# Substitutions in a nanobody against an archaeal NAC domain

The target is the NAC-A/B domain of the nascent polypeptide-associated complex protein from Methanosarcina acetivorans.

Target sequence: GMNPAKMKQMMKQMGIDVKELKDVKEVIIKTADSNIVIENANVTIMTVQGSETYQIVGDAKEVPKSLEI

Starting nanobody, numbered sequentially: EVQLLESGGGLVQAGDSLRLSCAASGRTSGIDYMGWFRQAPGKEREFVAAIPLRSGTTYYADSVKGRFTISRDNAKNTVYLQMNSLKPEDTAIYYCAALSINLGAFSLFGRVNFYWGQGTQVTVSS

This is the structural model for those sequences.
């Protein structure tokens, strides 16, 4: 099949960008009740016509929101 | 499975116009883009034009901007390439392409599939 570099080039000419985000230490998803912390995440960003989609792979831990004094 | 059928190629003189058509059939509901690529003898296949099927925002290679226009018939899953002011360097086999992007949960980076037609010859004589 087509090699990945050529496929990525052809996609970029069609307005599709795929980027792997390097050196991500953690991803924090904040919700009303808790935080989801994903350590050692591999993050890929696909941009299609200006819209970004994030694919996140890693070890997820749910951390309740702390009530601080 | 997607099948692509090109038509409209031929022999024309420099300065002439030609219109290519590409009809998609089969499992077309998953197609996100349709477009055109071309391959001249001894060269790598190169991008010509593309149109995302939802937005319709067109993309063109620099070498064809202002001369070629991609358009779409939404009702027929058909795209067209209007080629004006043709030059001998436009001589190539023109391939219709469809692109399917699947960002499903089981995909590590998303799934991108290209589907290709058999190609139609365009020859531009001086």
């Amino acid at each position: 099949g087509m090699n990945p570099a050529k496929m990525k080039q052809m996609m970029k000419q069609m307005g599709i960008d795929v980027k792997e985000l390097k050196d991500v230490k953690e991803v924090i998803i904040k919700t009303a009740d808790s935080n989801i912390v994903i350590e050692n995440a591999n993050v890929t960003i696909m941009t299609v016509q200006g819209s970004e989609t994030y694919q996140i792979v890693g070890d997820a831990k749910e951390v309740p929101k702390s009530l601080e004094i | 499975e997607v099948q692509l059928l090109e038509s409209g190629g031929g022999l024309v003189q420099a300065g002439d116009s030609l219109r290519l058509s590409c009809a998609a059939s089969g499992r077309t509901s998953g197609i996100d883009y349709m477009g055109w690529f071309r391959q001249a003898p001894g060269k790598e296949r190169e991008f010509v034009a593309a149109i995302p099927l939802r937005s319709g925002t067109t993309y063109y290679a620099d070498s064809v901007k202002g001369r070629f226009t991609i358009s779409r018939d939404n009702a027929k899953n058909t795209v067209y390439l209007q080629m004006n002011s043709l030059k001998p360097e436009d001589t190539a086999i023109y391939y219709c392409a469809a692109l399917s992007i699947n960002l499903g949960a089981f995909s590590l980076f998303g799934r991108v599939n290209f589907y290709w037609g058999q190609g139609t010859q365009v020859t531009v004589s001086s």

Every structure here, and every effect on binding, is a computational prediction rather than a measurement.

## Step 1: P52→V

Q: What happens when valine replaces the binder's rigid P52 in CDR2?

A: Predicted affinity holds steady, and the starting sequence remains the working design. Valine rests against target loop residue Q49 as proline does, so another compact, nonpolar side chain seems to serve equally well.

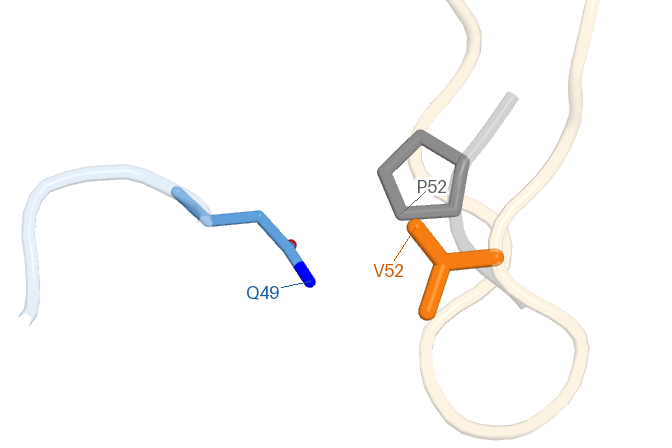
P52→V beside target Q49, with the old side chain in gray, the new one in orange and the target in blue. Each close-up shows one of several predicted models, with close polar atoms joined by dashes; the description keeps to bonds found in a majority of the models.

## Step 2: S55→H

Q: How does histidine fare in place of CDR2's small S55?

A: It underperforms in silico and is dropped. Serine hydrogen-bonds to target Q49, and a bulky ring may be unable to do the same. The variant cannot be placed reliably on the target, so that remains a guess.

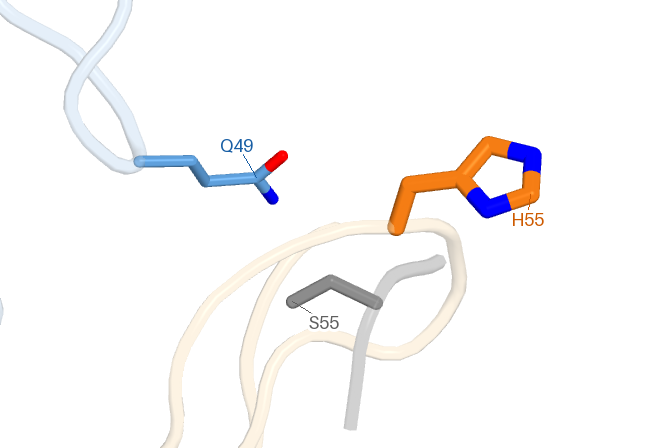
S55→H near target Q49.

## Step 3: Y59→S

Q: What does shrinking CDR2's Y59 to serine do?

A: The substitution is predicted to be harmless, but is not kept. Tyrosine lies against target M14 and G15, which serine only grazes. New CDR3 contacts with target V18, Q55 and V57 may offset the loss.

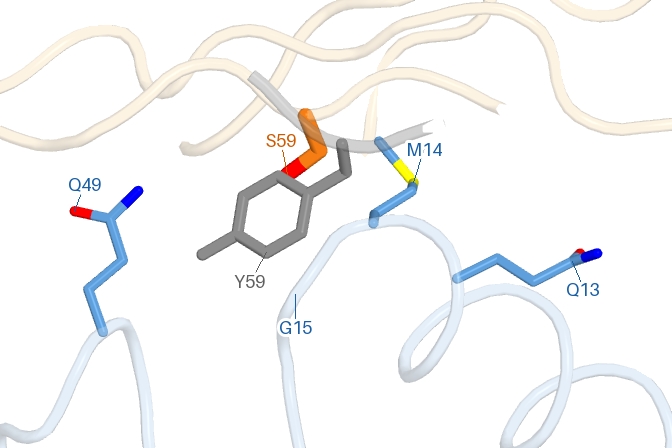
Y59→S with target Q13, M14, G15 and Q49.

## Step 4: I101→F

Q: And an aromatic ring in place of I101 in CDR3?

A: Predicted affinity is about the same, so isoleucine stays. It contacts target M46, while phenylalanine also reaches I16 and V48. The contacts do not explain why this broader hydrophobic coverage brings no gain.

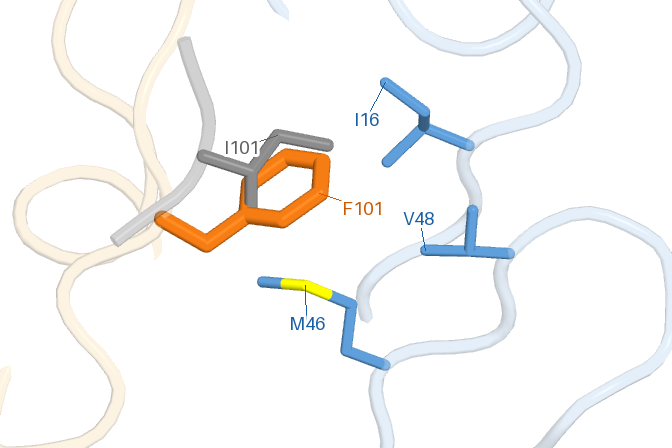
I101→F with target I16, M46 and V48.

## Step 5: Y59→H/L103→T/G104→Q

Q: What comes of histidine at CDR2 position 59, plus polar side chains at CDR3 positions 103 and 104?

A: The trio matches the working design in silico and is set aside. Histidine preserves tyrosine's contacts with target M14 and G15, plausibly because it too is a flat ring. Threonine gives up leucine's contact with target T53, and position 104 has no lasting partner before or after.

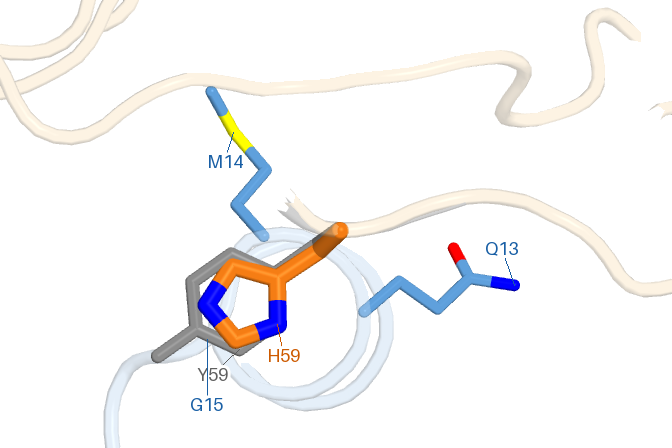
Y59→H with target Q13, M14 and G15, the old binder overlaid on the new pose.

## Step 6: S55→Y/G110→K/F114→H

Q: How does a tyrosine in CDR2 combine with a lysine and a histidine in CDR3?

A: Predicted affinity falls, and none is kept. In the working design, S55 bonds to target Q49, G110 skims Q55, and F114 nestles among target helix methionines M7, M10, M11 and M14. The more polar histidine may suit that greasy patch poorly, but the variant's pose is uncertain and no single substitution can be blamed.

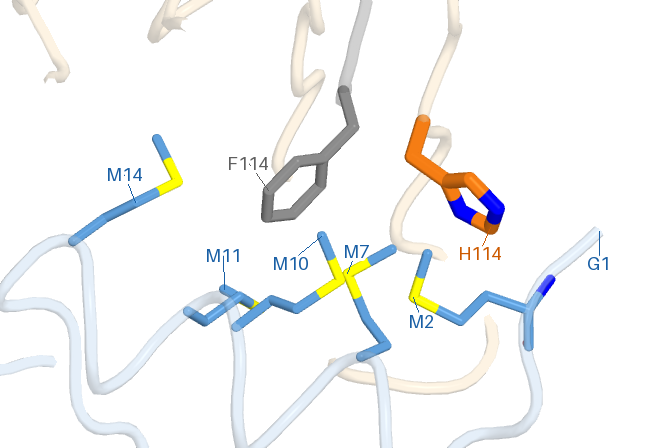
F114→H with target G1, M2, M7, M10, M11 and M14.

## Step 7: P52→K

Q: Back in CDR2, what if P52 becomes lysine?

A: This is predicted to be harmful, so proline stays against target Q49. No trustworthy pose emerges. Since valine is tolerated here, lysine's length or charge is a likelier cause than the loss of proline's ring.

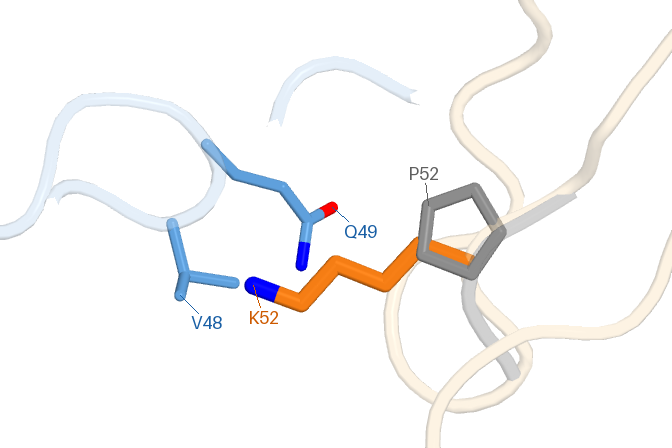
P52→K with target V48 and Q49, the variant overlaid on the earlier pose.

## Step 8: S107→N

Q: Does it matter whether CDR3 position 107 is serine or asparagine?

A: Predicted affinity hardly moves, and serine is retained. Its backbone hydrogen bond with target Q55 gives way to a glancing contact, suggesting that this particular bond is dispensable.

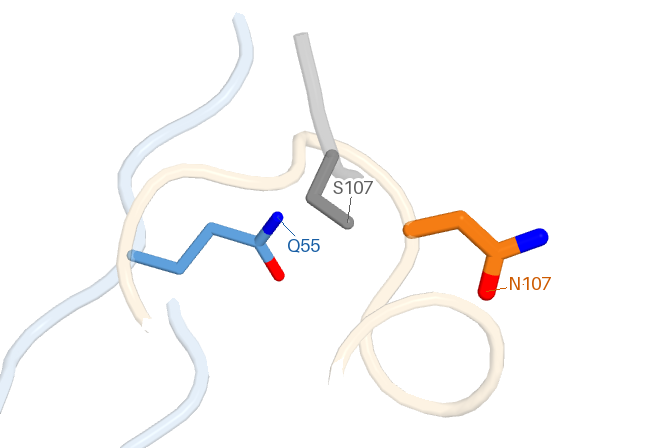
S107→N beside target Q55.

## Step 9: Y33→L

Q: What is the effect of leucine in place of CDR1's Y33?

A: The variant underperforms in silico and is discarded. Tyrosine covers target M14, I16 and V48. Leucine is shorter and wholly nonpolar, and without a dependable pose it is unclear which difference matters.

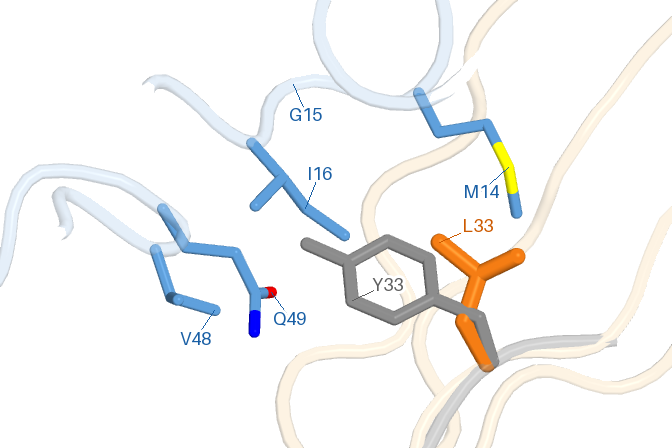
Y33→L with target M14, G15, I16, V48 and Q49, the variant overlaid on the earlier pose.

## Step 10: T57→I

Q: What if CDR2's T57 becomes the similarly branched but nonpolar isoleucine?

A: The swap is predicted to be harmless, and is not carried forward. Neither residue engages the target consistently at this stage, which may be why the hydroxyl is not missed.

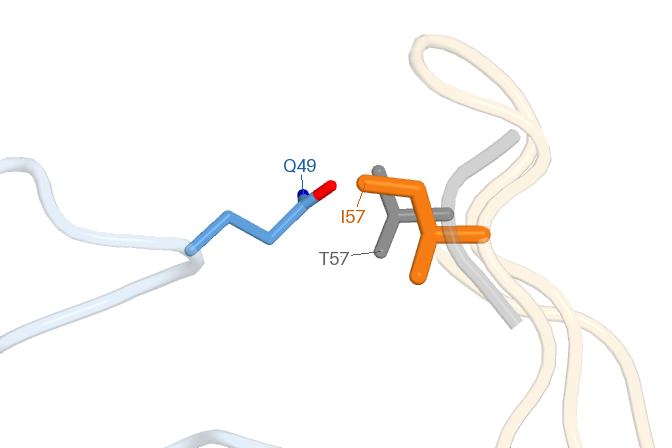
T57→I near target Q49.

## Step 11: Y33→F

Q: How does the binder respond when Y33 keeps its ring but loses its hydroxyl?

A: Predicted affinity falls, so tyrosine remains. Phenylalanine should be able to cover the same target residues, M14, I16 and V48, yet the complex cannot be modelled with confidence. Alongside the leucine result, this suggests that a polar tip matters here.

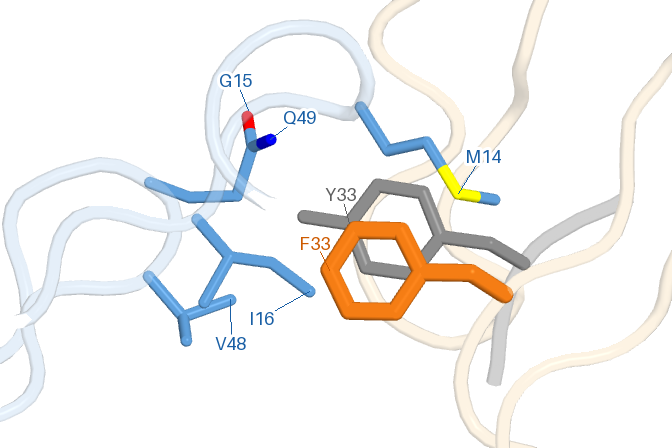
Y33→F with target M14, G15, I16, V48 and Q49.

## Step 12: Y33→R

Q: What about a positively charged arginine at the same position?

A: It outperforms tyrosine in silico and enters the working design. Arginine still lies along target M14 and I16, gives up V48, and adds a hydrogen bond to the backbone of M14, where the helix ends. A long aliphatic stem with a hydrogen-bond donor at its tip seems well matched to this junction of helix and loop.

Elsewhere, binder D32 gains a hydrogen bond to target Q49 and binder V112 reaches M46, while some contacts go, including binder R45's backbone bond with target K6.

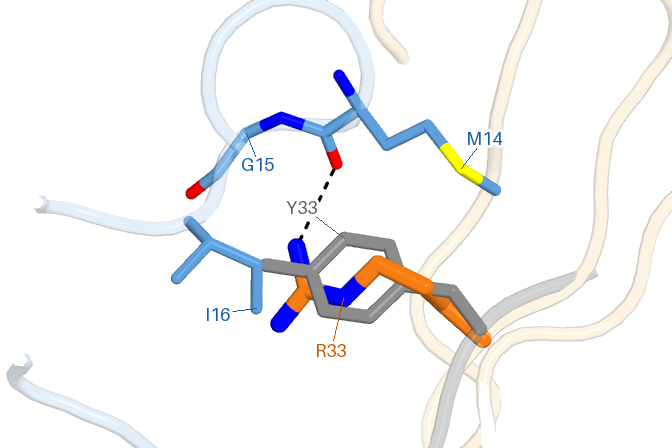
Y33→R with target M14, G15 and I16, the old binder overlaid on the new pose.

## Step 13: L103→Y

Q: What does tyrosine do in place of CDR3's L103?

A: Predicted affinity is essentially unchanged, and leucine stays. Leucine only brushes target T53, and tyrosine is just as loosely engaged with M46 and T53. Neither side chain appears to contribute much in this pose.

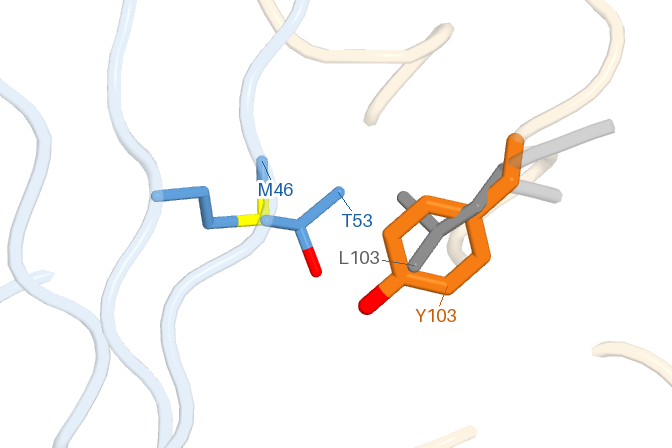
L103→Y with target M46 and T53, the old binder overlaid on the new pose.

## Step 14: R33→V/R54→Y/L103→Y

Q: What if that tyrosine comes with valine at CDR1 position 33 and another tyrosine at CDR2 position 54?

A: Predicted affinity falls sharply, and the set is rejected. Valine cannot reproduce R33's side-chain hydrogen bond to target M14, and replacing R54 puts its bond to target Q49 at risk. Since L103→Y alone is neutral, the lost arginines are the likelier cause, though there is no reliable pose to check.

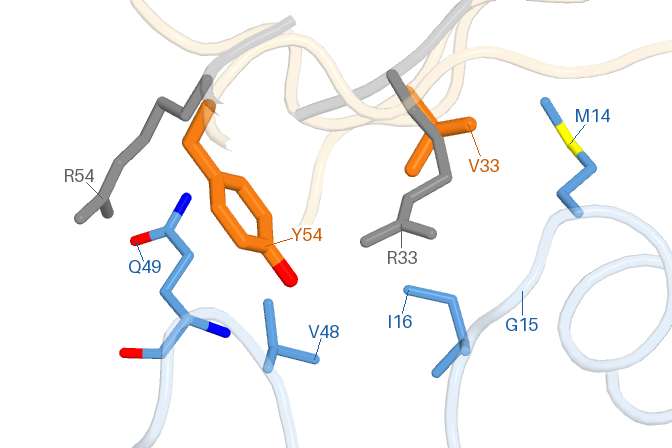
R33→V/R54→Y with target M14, G15, I16, V48 and Q49, the variant overlaid on the earlier pose.

## Step 15: D32→Q/R54→H/F109→Q

Q: How does the binder fare with glutamines in CDR1 and CDR3 and a histidine in CDR2?

A: The combination is predicted to be harmful and is dropped. The pose shifts, and binder positions 32 and 54 lose their hydrogen bonds to target Q49. F109 had covered T44, M46 and Q55 on the target's strands, whereas glutamine merely skims M2, P4 and M7. Either the polar or the hydrophobic losses could be responsible.

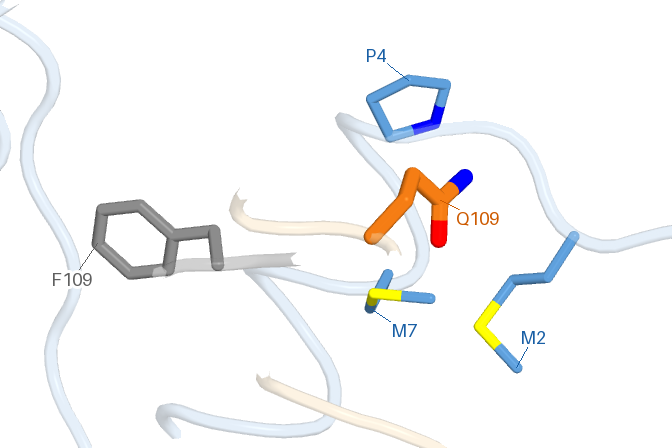
F109→Q with target M2, P4 and M7, the old binder overlaid on the new pose.

## Step 16: L103→Y/F106→A/V112→F

Q: What follows when CDR3 gains rings at positions 103 and 112 and loses one at 106?

A: Predicted affinity rises, and all three join the working design. In a shifted pose, binder Y103 forms a backbone hydrogen bond with target Q55. A106 meets target V57, where phenylalanine had no stable partner. F112 spans target M11, V18 and M46, compared with M7, M11 and M46 for valine. Binder T57 also gains a bond to target Q49 as D32 loses its own.

The larger F112 may better fill the space between helix and strands, while alanine may let the loop settle closer. Neither is tested alone, and L103→Y by itself is neutral, so the credit belongs to the set.

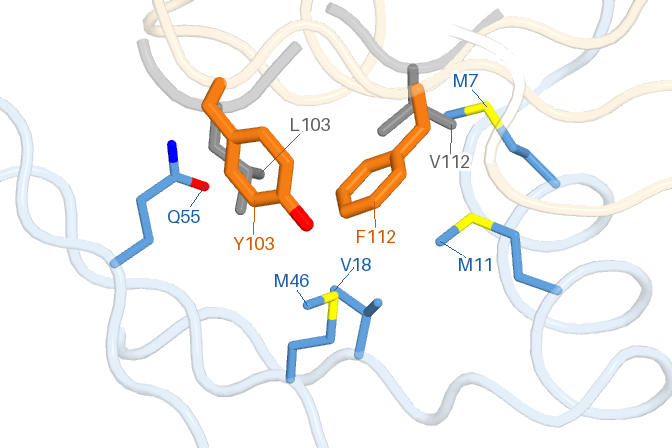
V112→F/L103→Y with target M7, M11, V18, M46 and Q55, the old binder overlaid on the new pose.

## Step 17: D32→L/Y103→M/R111→Y

Q: What is the result of less polar side chains at CDR1 position 32 and CDR3 positions 103 and 111?

A: This set underperforms in silico and is not adopted. Leucine makes firmer contact with target I16, but position 103 loses its backbone bond with target Q55. Binder Y111 stays against Q55 without arginine's hydrogen bonds to it and T44. The lost bonds are possible causes, but the effects cannot be separated.

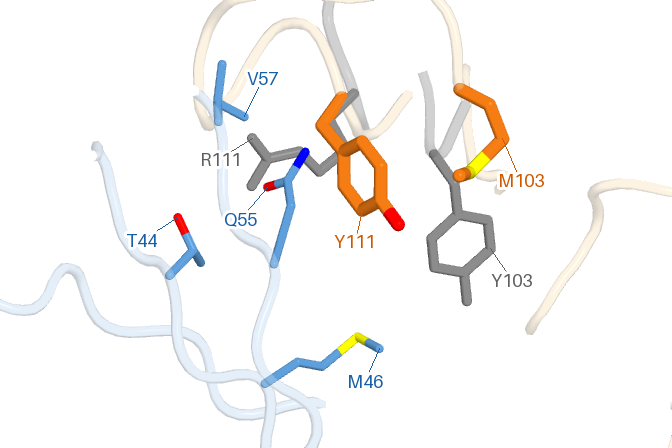
R111→Y/Y103→M with target T44, M46, Q55 and V57.

## Step 18: Y103→W

Q: How does the larger tryptophan compare with tyrosine at CDR3 position 103?

A: The two are about level in silico, so tyrosine stays. Tryptophan trades the backbone bond with target Q55 for contact with target M46, and those changes may roughly cancel.

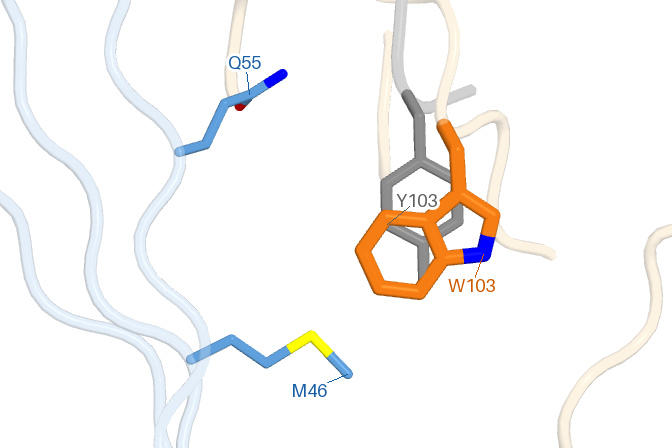
Y103→W with target M46 and Q55.

## Step 19: R111→L

Q: What happens when leucine replaces CDR3's charged R111?

A: The substitution is predicted to be helpful and is kept. Leucine cannot make arginine's hydrogen bonds to target T44 and Q55, but sits against both residues. Binder G104 gains a backbone bond with Q55, while A106 and L108 reach target N42 and P4, respectively.

A compact nonpolar side chain may let the whole loop seat better. This also suggests that losing arginine's bonds is not, by itself, the problem in step 17.

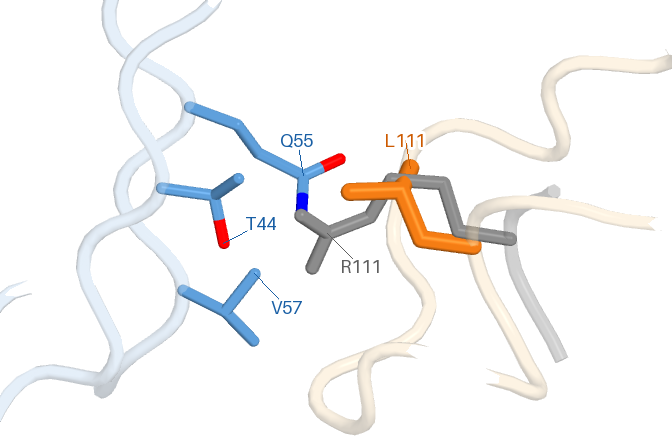
R111→L with target T44, Q55 and V57.

## The resulting design: Y33→R/L103→Y/F106→A/R111→L/V112→F

The best design combines steps 12, 16 and 19. It outperforms the starting nanobody in silico by a wide margin, though confidence in its modelled interface is moderate.

Final sequence: EVQLLESGGGLVQAGDSLRLSCAASGRTSGIDRMGWFRQAPGKEREFVAAIPLRSGTTYYADSVKGRFTISRDNAKNTVYLQMNSLKPEDTAIYYCAALSINYGAASLFGLFNFYWGQGTQVTVSS

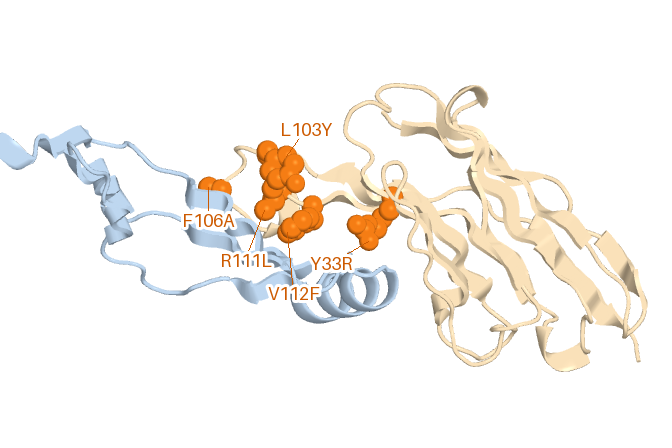
The final complex, with the target in pale blue, the binder in pale orange and the substituted side chains as orange spheres.

## What this target wants from a binder

The predictions favor hydrophobic cover for the target's methionine-rich helix. Framework residues F37, F47 and W116, with CDR3's L108, F109, F112 and F114, surround target M7, M10, M11 and M14, and binder E44 adds a salt bridge to target K6. Their importance is inferred mainly from the modelled structure, since none is substituted alone.

At binder position 33, the predictions favor a long side chain with a polar tip, able to lie on target M14 and I16 and bond to the backbone. Arginine does best of those tried, and tyrosine beats the nonpolar leucine and phenylalanine.

Along the target's strands, the favored CDR3 makes backbone hydrogen bonds with Q55, through G104 and A105 in the final model, and offers nonpolar side chains around them. Leucine at 111 has direct support, while small A106 and aromatic F112 are supported only together with Y103. Position 103 itself accepts several large side chains.

Near target Q49, the predictions favor compact residues at binder positions 52 and 55. They argue against lysine at 52, histidine at 55 and a purely nonpolar residue at 33. More tentatively, they argue against polar replacements for F109 and F114, which appear only in combinations that lower predicted affinity.